User: The target is a DUF4288 domain-containing protein from Sorangium.

Target sequence: MESSTTNGLYIAIILYEAWSPDPSFEPMFEECFVLLRADSDEQALARAEQRSKAQETCYTNTTGQEIHWKLKRVVDVSRILSDTMDDGAELYARHFTNYDAYHAFEPLLGGTLD

Starting nanobody: QVQLVESGGGLVQAGDSLRLSCAASGRTSDDKLAGWFRQALGKEREFVAVIDLNNDDTYYTDSVKGRFTISRDNAKNTVYLQMNSLKPEDTAVYYCARALRYSLPKLTQVSLFDYWGQGTQVTVSS

Predicted starting complex, target first:
């Protein structure tokens, strides 16, 4: 694979929410990390929102409920951390505190902490 | 390599039924979703129905709800689309597809699916 520069590349964190007019439906969520090309931080945010809204969708699930997946939030958009897309390139990072909150949440998404 | 072969298409009248079959050959053990998409002349390929290959949960586009049923036979490695009460608007080439990864919001998107059949024509006359 050929090495490439990260000029103009961003990572957007997109949160989608599923809702239904059926009141018994419990909301569901999906978080995804999306690579975008943009000429500025401002443009990157605009493109993240536009792309995310374009991917909203709907269908009927197994129990007959009408399900709509919609953009809930563009959580963050930032330039790629690494200068190149080589093996080991660091794309995204955030600092946080409150390990107890993280420990309660991450395993719900299938992560391994223990 | 996995190959998908659709069959069961044809010319029918409005109100008729058809059953499409999608037989998979080769290794399919990593497949997460199977689906049917369709493409009418001059239009983009669109989602029709998807089945979760782990638990048989099913998902349908609104226009086929109550008329179409996706199902599978694991022993034959085959996925079906039962199409009842066909309408002229259902006229399209129908494609079966398999996805190696799972996503509930993206299961309606062509880009989620990794390999595809060649398509079978369904034509519904009034």

Model: Every structure and binding outcome here is a computed prediction, not a measurement.

User: The first step is N54G, numbering sequentially along each chain. The binder's Asn54, in CDR2, has no stable contact with the target. What happens?

Model: Predicted affinity decreases, and the complex can no longer be modelled with confidence. No lost contact explains this, though glycine may make the loop too flexible. The starting sequence remains the working design.

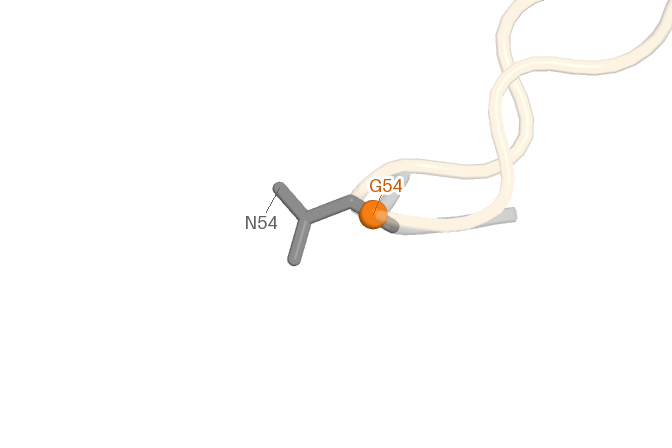
N54G, with the old side chain in gray and the new in orange; target residues, blue in close-ups, are too distant to appear here. In every panel, a dashed line is a polar contact in that particular model; some don't hold up in repeat predictions, and the text doesn't count them.

User: In CDR3, the binder's Pro105 rests against the target's Glu30 and Trp69. What does P105R do?

Model: Predicted affinity increases greatly, and Arg105 enters the working design. It keeps those contacts, reaches the target's Tyr16, forms a salt bridge with Glu30 and hydrogen-bonds to the backbone of Gln55. Nearby, the binder's Leu104 gains a backbone hydrogen bond to Trp69 and its Gln109 bonds to Gln55, while its Thr108 loses packing against Thr57. Arginine probably suits this site because its long stem can lie against aromatic rings while its charged tip meets an acid.

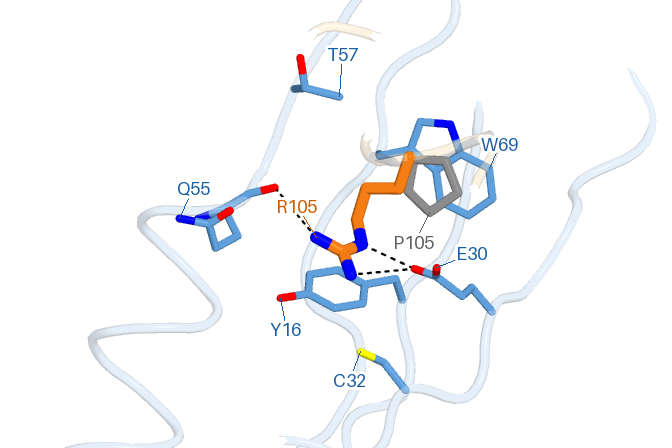
P105R among the target's Tyr16, Glu30, Gln55 and Trp69.

User: What about R105F, replacing the arginine that touches the target's Tyr16, Glu30, Gln55 and Trp69?

Model: It scores below the working design, so Arg105 stays. Phenylalanine touches all those residues as well as Cys32 and Thr57, and the binder's Lys106 takes over the pairing with Glu30. Broader packing and a neighboring charge apparently cannot replace arginine's own salt bridge and hydrogen bond.

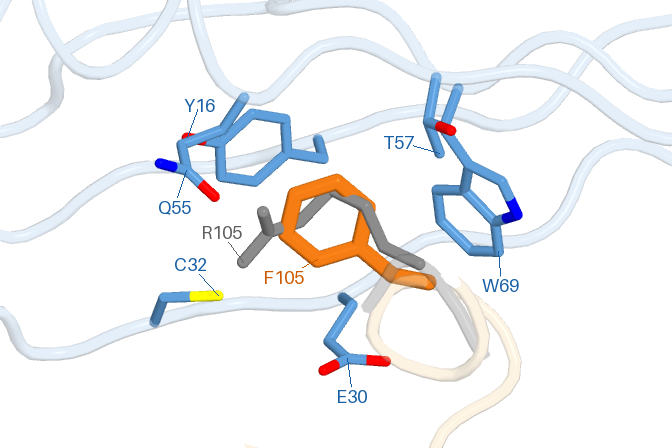
R105F with the target's Tyr16, Glu30, Cys32, Gln55, Thr57 and Trp69.

User: Thr108 in CDR3 hydrogen-bonds to the target's Thr57 and leans on its Tyr59. How does T108R fare?

Model: This substitution is predicted to weaken binding sharply, and Thr108 is kept. Arginine gives up those contacts for a hydrogen bond to the backbone of the target's Cys58. A long, charged side chain may fit poorly so close to this strand.

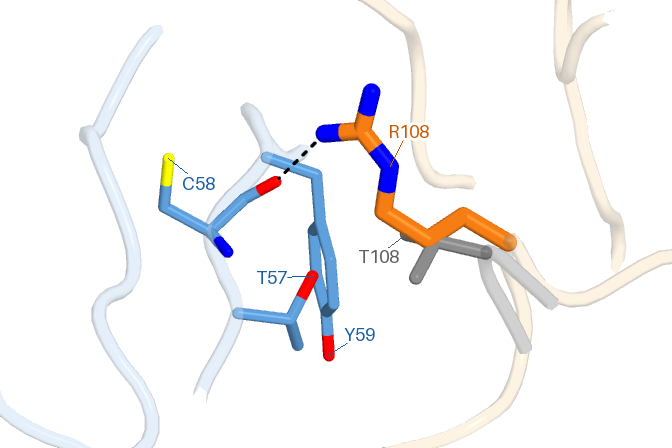
T108R beside the target's Thr57, Cys58 and Tyr59.

User: The binder's own Tyr59, in CDR2, lies against the target's Tyr59 and Asn61. What follows from Y59I?

Model: Predicted affinity decreases, so the tyrosine stays. Isoleucine touches the same residues and the target's Thr60. In CDR3, Thr108 loses its hydrogen bond to the target's Thr57 while the Arg105 backbone gains one. A flat ring probably covers this surface better than a short, branched side chain.

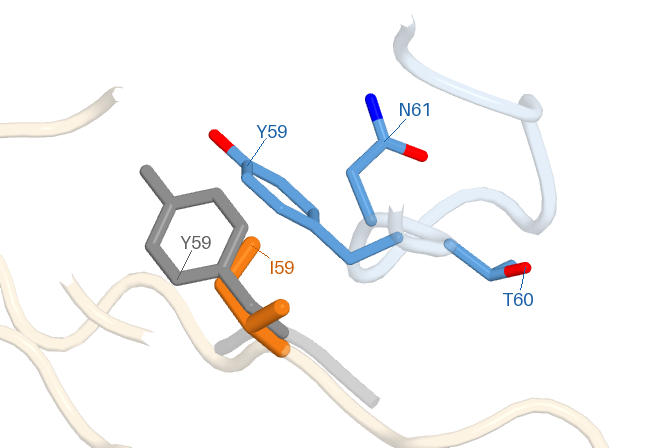
Y59I against the target's Tyr59, Thr60 and Asn61.

User: Next door, the binder's Thr58 hydrogen-bonds to the target's Thr62 through both backbone and side chain. What does T58Q change?

Model: Predicted affinity is about the same, and the working design keeps Thr58. Glutamine loses the side-chain bond but preserves the backbone bonds, which suggests that the main chain does most of the work at this target loop.

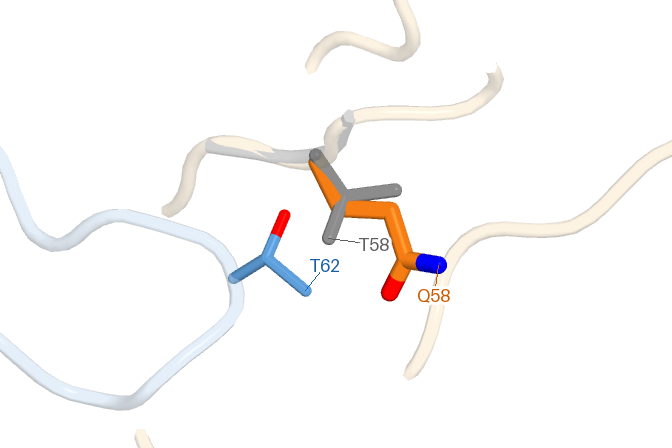
T58Q next to the target's Thr62.

User: The binder's Arg105 pairs with the target's Glu30, bonds to Gln55 and lies along Tyr16 and Trp69. What happens with R105N?

Model: The variant scores far below the working design and is dropped. It yields no reliable model of the complex, so its contacts are unknown. Asparagine is short and neutral, and likely supplies neither arginine's charge nor the packing surface that phenylalanine still offers.

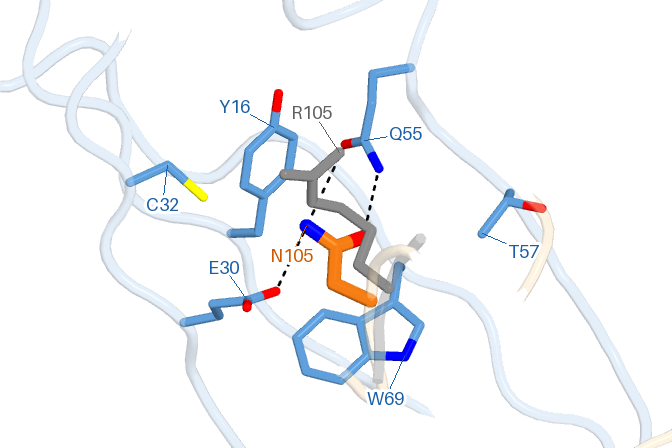
R105N with the target's Tyr16, Glu30, Gln55 and Trp69.

User: Leu104 in CDR3 nestles against the target's Met28 and Trp69, and its backbone bonds to the target's Tyr59 and Trp69. And L104G?

Model: Removing the side chain is predicted to weaken binding, so Leu104 remains. Glycine keeps the backbone bonds but loses the hydrophobic contacts. The binder's Arg105 also stops packing against Glu30, and a hydrogen bond to the target's Thr57 passes from Thr108 to the Arg105 backbone. Leucine seems to cover a nonpolar patch, and may also steady the loop.

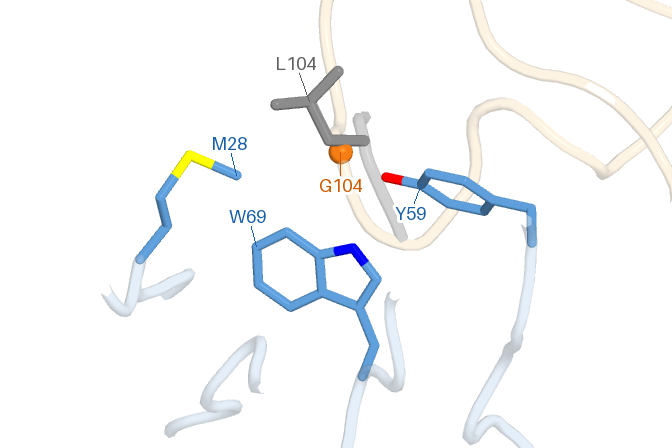
L104G near the target's Met28, Tyr59 and Trp69.

User: How about L107Q? This CDR3 leucine sits against the target's Tyr59.

Model: It scores about level with the working design, which keeps Leu107. Glutamine only grazes that tyrosine. The binder loses hydrogen bonds from Ser103 to Glu30, Leu104 to Trp69 and Thr108 to Thr57, while its Arg105 backbone and Gln109 pick up contacts with Thr57. These shifts may offset one another, or the lost contacts may contribute little.

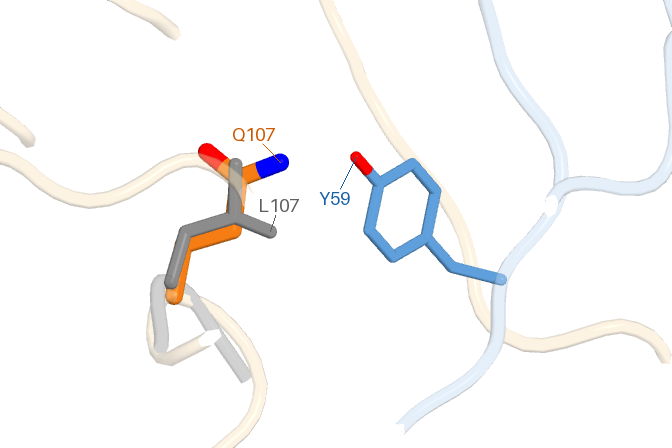
L107Q beside the target's Tyr59.

User: Back at the binder's Tyr59, which contacts the target's Tyr59 and Asn61, what does Y59L do?

Model: Predicted affinity decreases steeply, and tyrosine is retained. Leucine touches the same residues, and the binder's Arg105 gains a backbone bond to Thr57, but the surroundings suffer. The binder's Phe47 leaves the target's Tyr59, its Thr58 loses the side-chain bond to Thr62, and its Tyr60 loses backbone pairing with Thr60. Together with Y59I, this suggests that the aromatic ring seats this region better than either aliphatic side chain, with leucine the more disruptive.

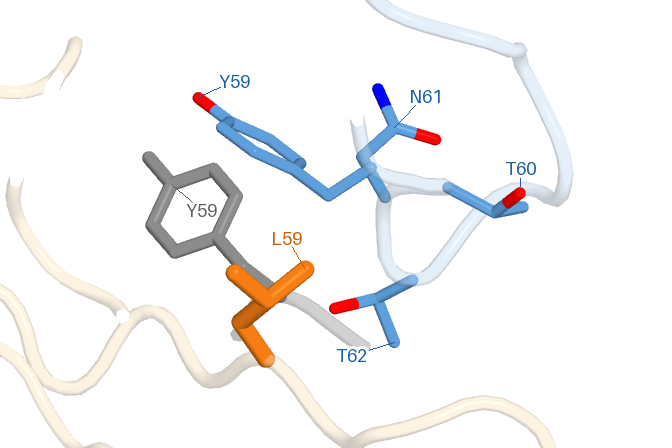
Y59L with the target's Tyr59, Thr60, Asn61 and Thr62.

User: R105L puts a leucine where the binder's arginine meets the target's Tyr16, Glu30, Gln55 and Trp69. How does it compare?

Model: It scores below the working design, and Arg105 stays. Leucine packs against the same residues and makes a backbone hydrogen bond to Glu30, which also forms a salt bridge with the binder's Lys106. As with phenylalanine, hydrophobic bulk appears to do only part of arginine's job.

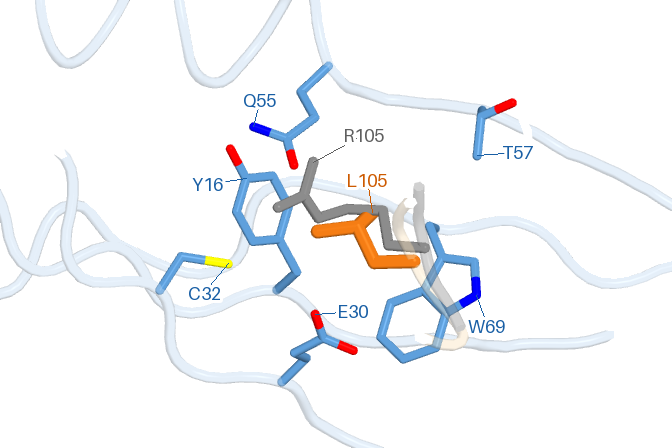
R105L among the target's Tyr16, Glu30, Gln55 and Trp69.

User: What of T108S, at the binder threonine that bonds to the target's Thr57 and touches its Tyr59?

Model: Predicted binding hardly changes, and Thr108 is kept. Serine makes only glancing contact with those residues, while the binder's Arg105 backbone and Gln109 gain contacts with Thr57. Threonine's hydrogen bond therefore looks replaceable, and the cost of T108R more likely comes from size or charge.

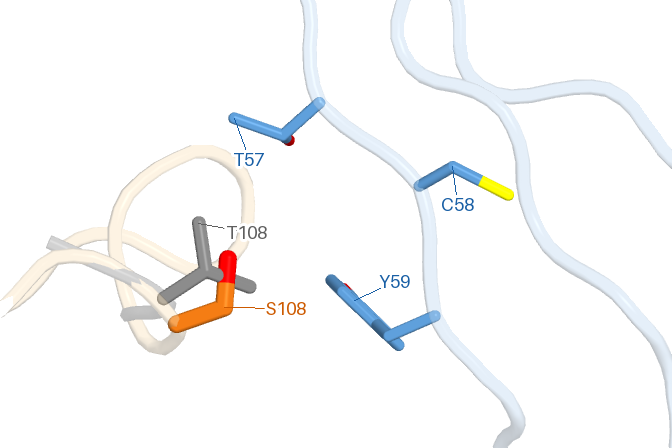
T108S near the target's Thr57, Cys58 and Tyr59.

User: Arg101 in CDR3 makes no lasting contact with the target. What does the charge reversal R101E do?

Model: It is predicted to strengthen binding, so Glu101 joins Arg105 in the working design. Glutamate makes no lasting contact either, so direct interactions do not explain the gain. The target is acidic overall, which makes simple charge attraction an unlikely cause. An effect on the shape of CDR3 is possible, but that is conjecture.

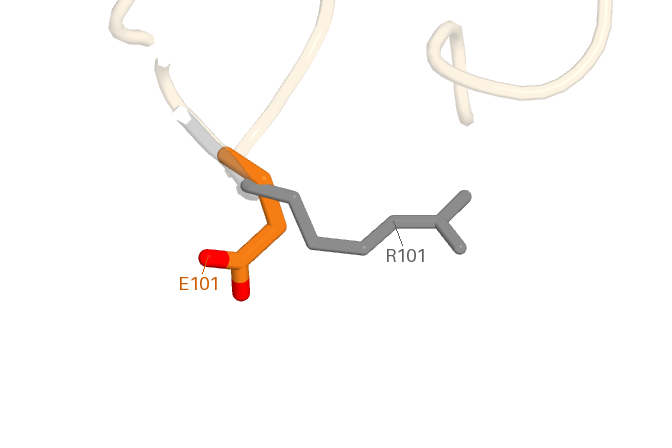
R101E, with no target residue near enough to draw.

User: In this working design, Lys106 of CDR3 has no consistent partner on the target. How does K106R turn out?

Model: Predicted affinity holds steady, and Lys106 stays. Arginine finds no partner either, perhaps because the binder's Arg105 already occupies the target's Glu30.

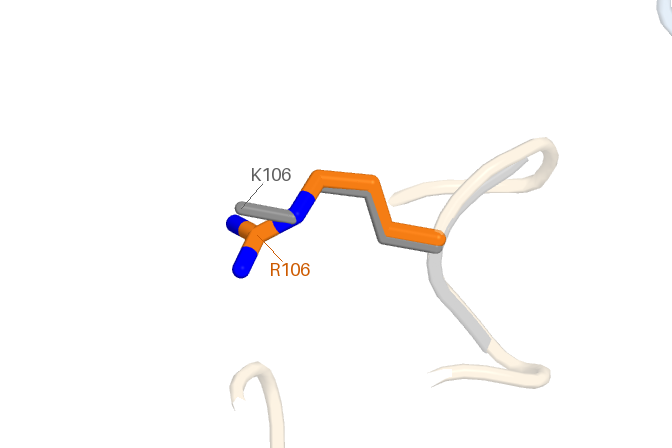
K106R, with no target residue in close range.

User: And A99S? Ala99 is also in CDR3, with no regular target contact.

Model: The two versions score about the same, so Ala99 remains. Serine does not engage the target, and its added hydroxyl seems to be tolerated without benefit.

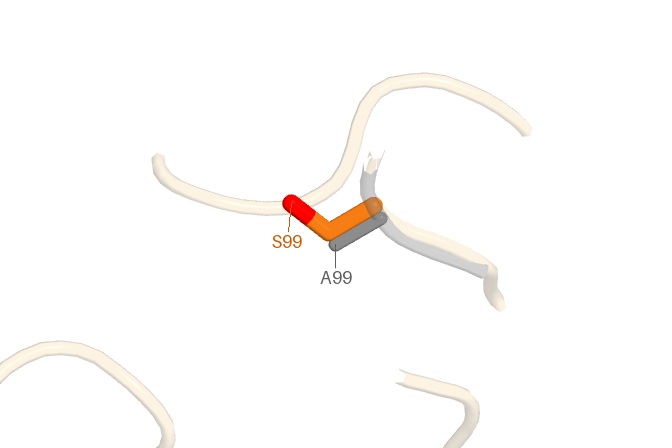
A99S, with the target too distant to be shown.

User: In CDR1, Asp31 has no stable contact with the target. What comes of D31L?

Model: Predicted binding is essentially unchanged, and Asp31 is retained. Leucine also stays out of the interface, which probably explains why trading a charge for a hydrophobic group matters so little.

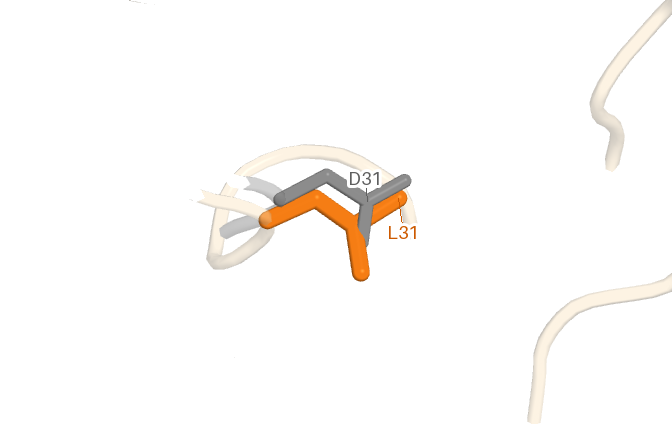
D31L, with no target residue close enough to appear.

User: With Glu101 in place, the binder's Arg105 still contacts the target's Tyr16, Glu30, Gln55 and Trp69. What does R105F do in this background?

Model: Predicted affinity decreases again, so Arg105 is kept. Phenylalanine spreads over those residues plus Cys32 and Thr57, and the binder's Lys106 pairs with Glu30. The binder's Thr108 gains packing against Thr57, while its Leu104 loses packing against Trp69. The same outcome in both backgrounds supports the inference that arginine's polar contacts matter.

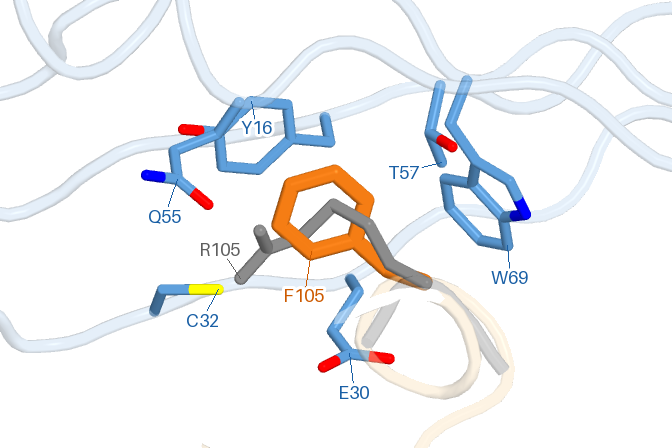
R105F with the target's Tyr16, Glu30, Cys32, Gln55, Thr57 and Trp69.

User: The binder's Thr58 bonds to the target's Thr62 through its backbone and hydroxyl. What is the effect of T58S?

Model: It scores on a par with the working design, which keeps Thr58. Serine preserves all those hydrogen bonds, so threonine's methyl group appears dispensable. This agrees with T58Q in pointing to a mainly backbone role.

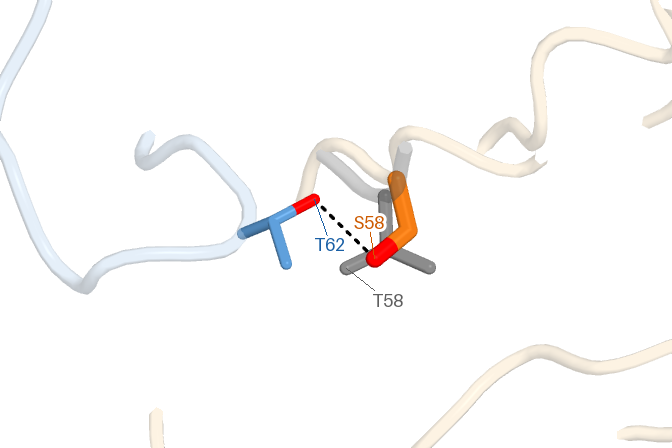
T58S next to the target's Thr62.

User: Which design comes out best overall?

Model: The nanobody carrying P105R+R101E. Its predicted affinity is far above that of the start, and its interface is modelled with moderate confidence.

Final sequence: QVQLVESGGGLVQAGDSLRLSCAASGRTSDDKLAGWFRQALGKEREFVAVIDLNNDDTYYTDSVKGRFTISRDNAKNTVYLQMNSLKPEDTAVYYCARALEYSLRKLTQVSLFDYWGQGTQVTVSS

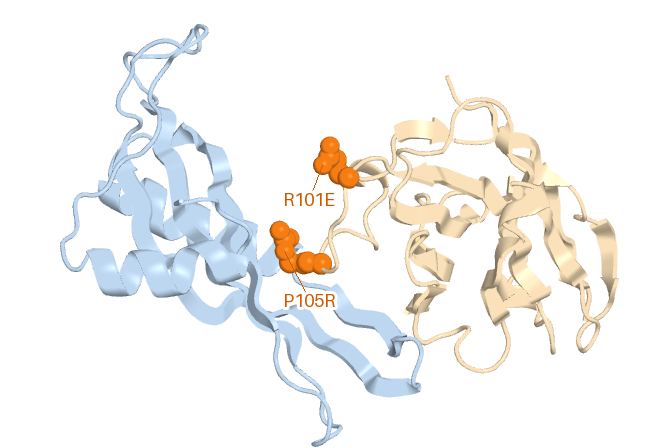
The whole final complex, with the target in pale blue, the binder in pale orange, and the side chains changed by P105R+R101E as orange spheres.

User: What does this target want from a binder?

Model: The predictions favor a CDR3 anchored by arginine at 105, lying against the target's Tyr16 and Trp69, pairing with Glu30 and bonding to the Gln55 backbone. Beside it, they favor a hydrophobic side chain such as leucine at 104, over the target's Met28 and Trp69, and a small threonine or serine at 108.

Around CDR2, they favor tyrosine at binder position 59, against the target's Tyr59 and Asn61. It is flanked by backbone hydrogen bonds from binder positions 58 and 60 to the target's Thr62 and Thr60. Away from direct contact, glutamate is preferred to arginine at 101, for reasons that remain unclear. Binder positions 31, 58, 99, 106 and 107 tolerate the substitutions tried without gaining from them.

The predictions argue most strongly against proline or asparagine at 105, arginine at 108 and leucine at 59. They also disfavor phenylalanine or leucine at 105, isoleucine at 59, and glycine at 54 or 104.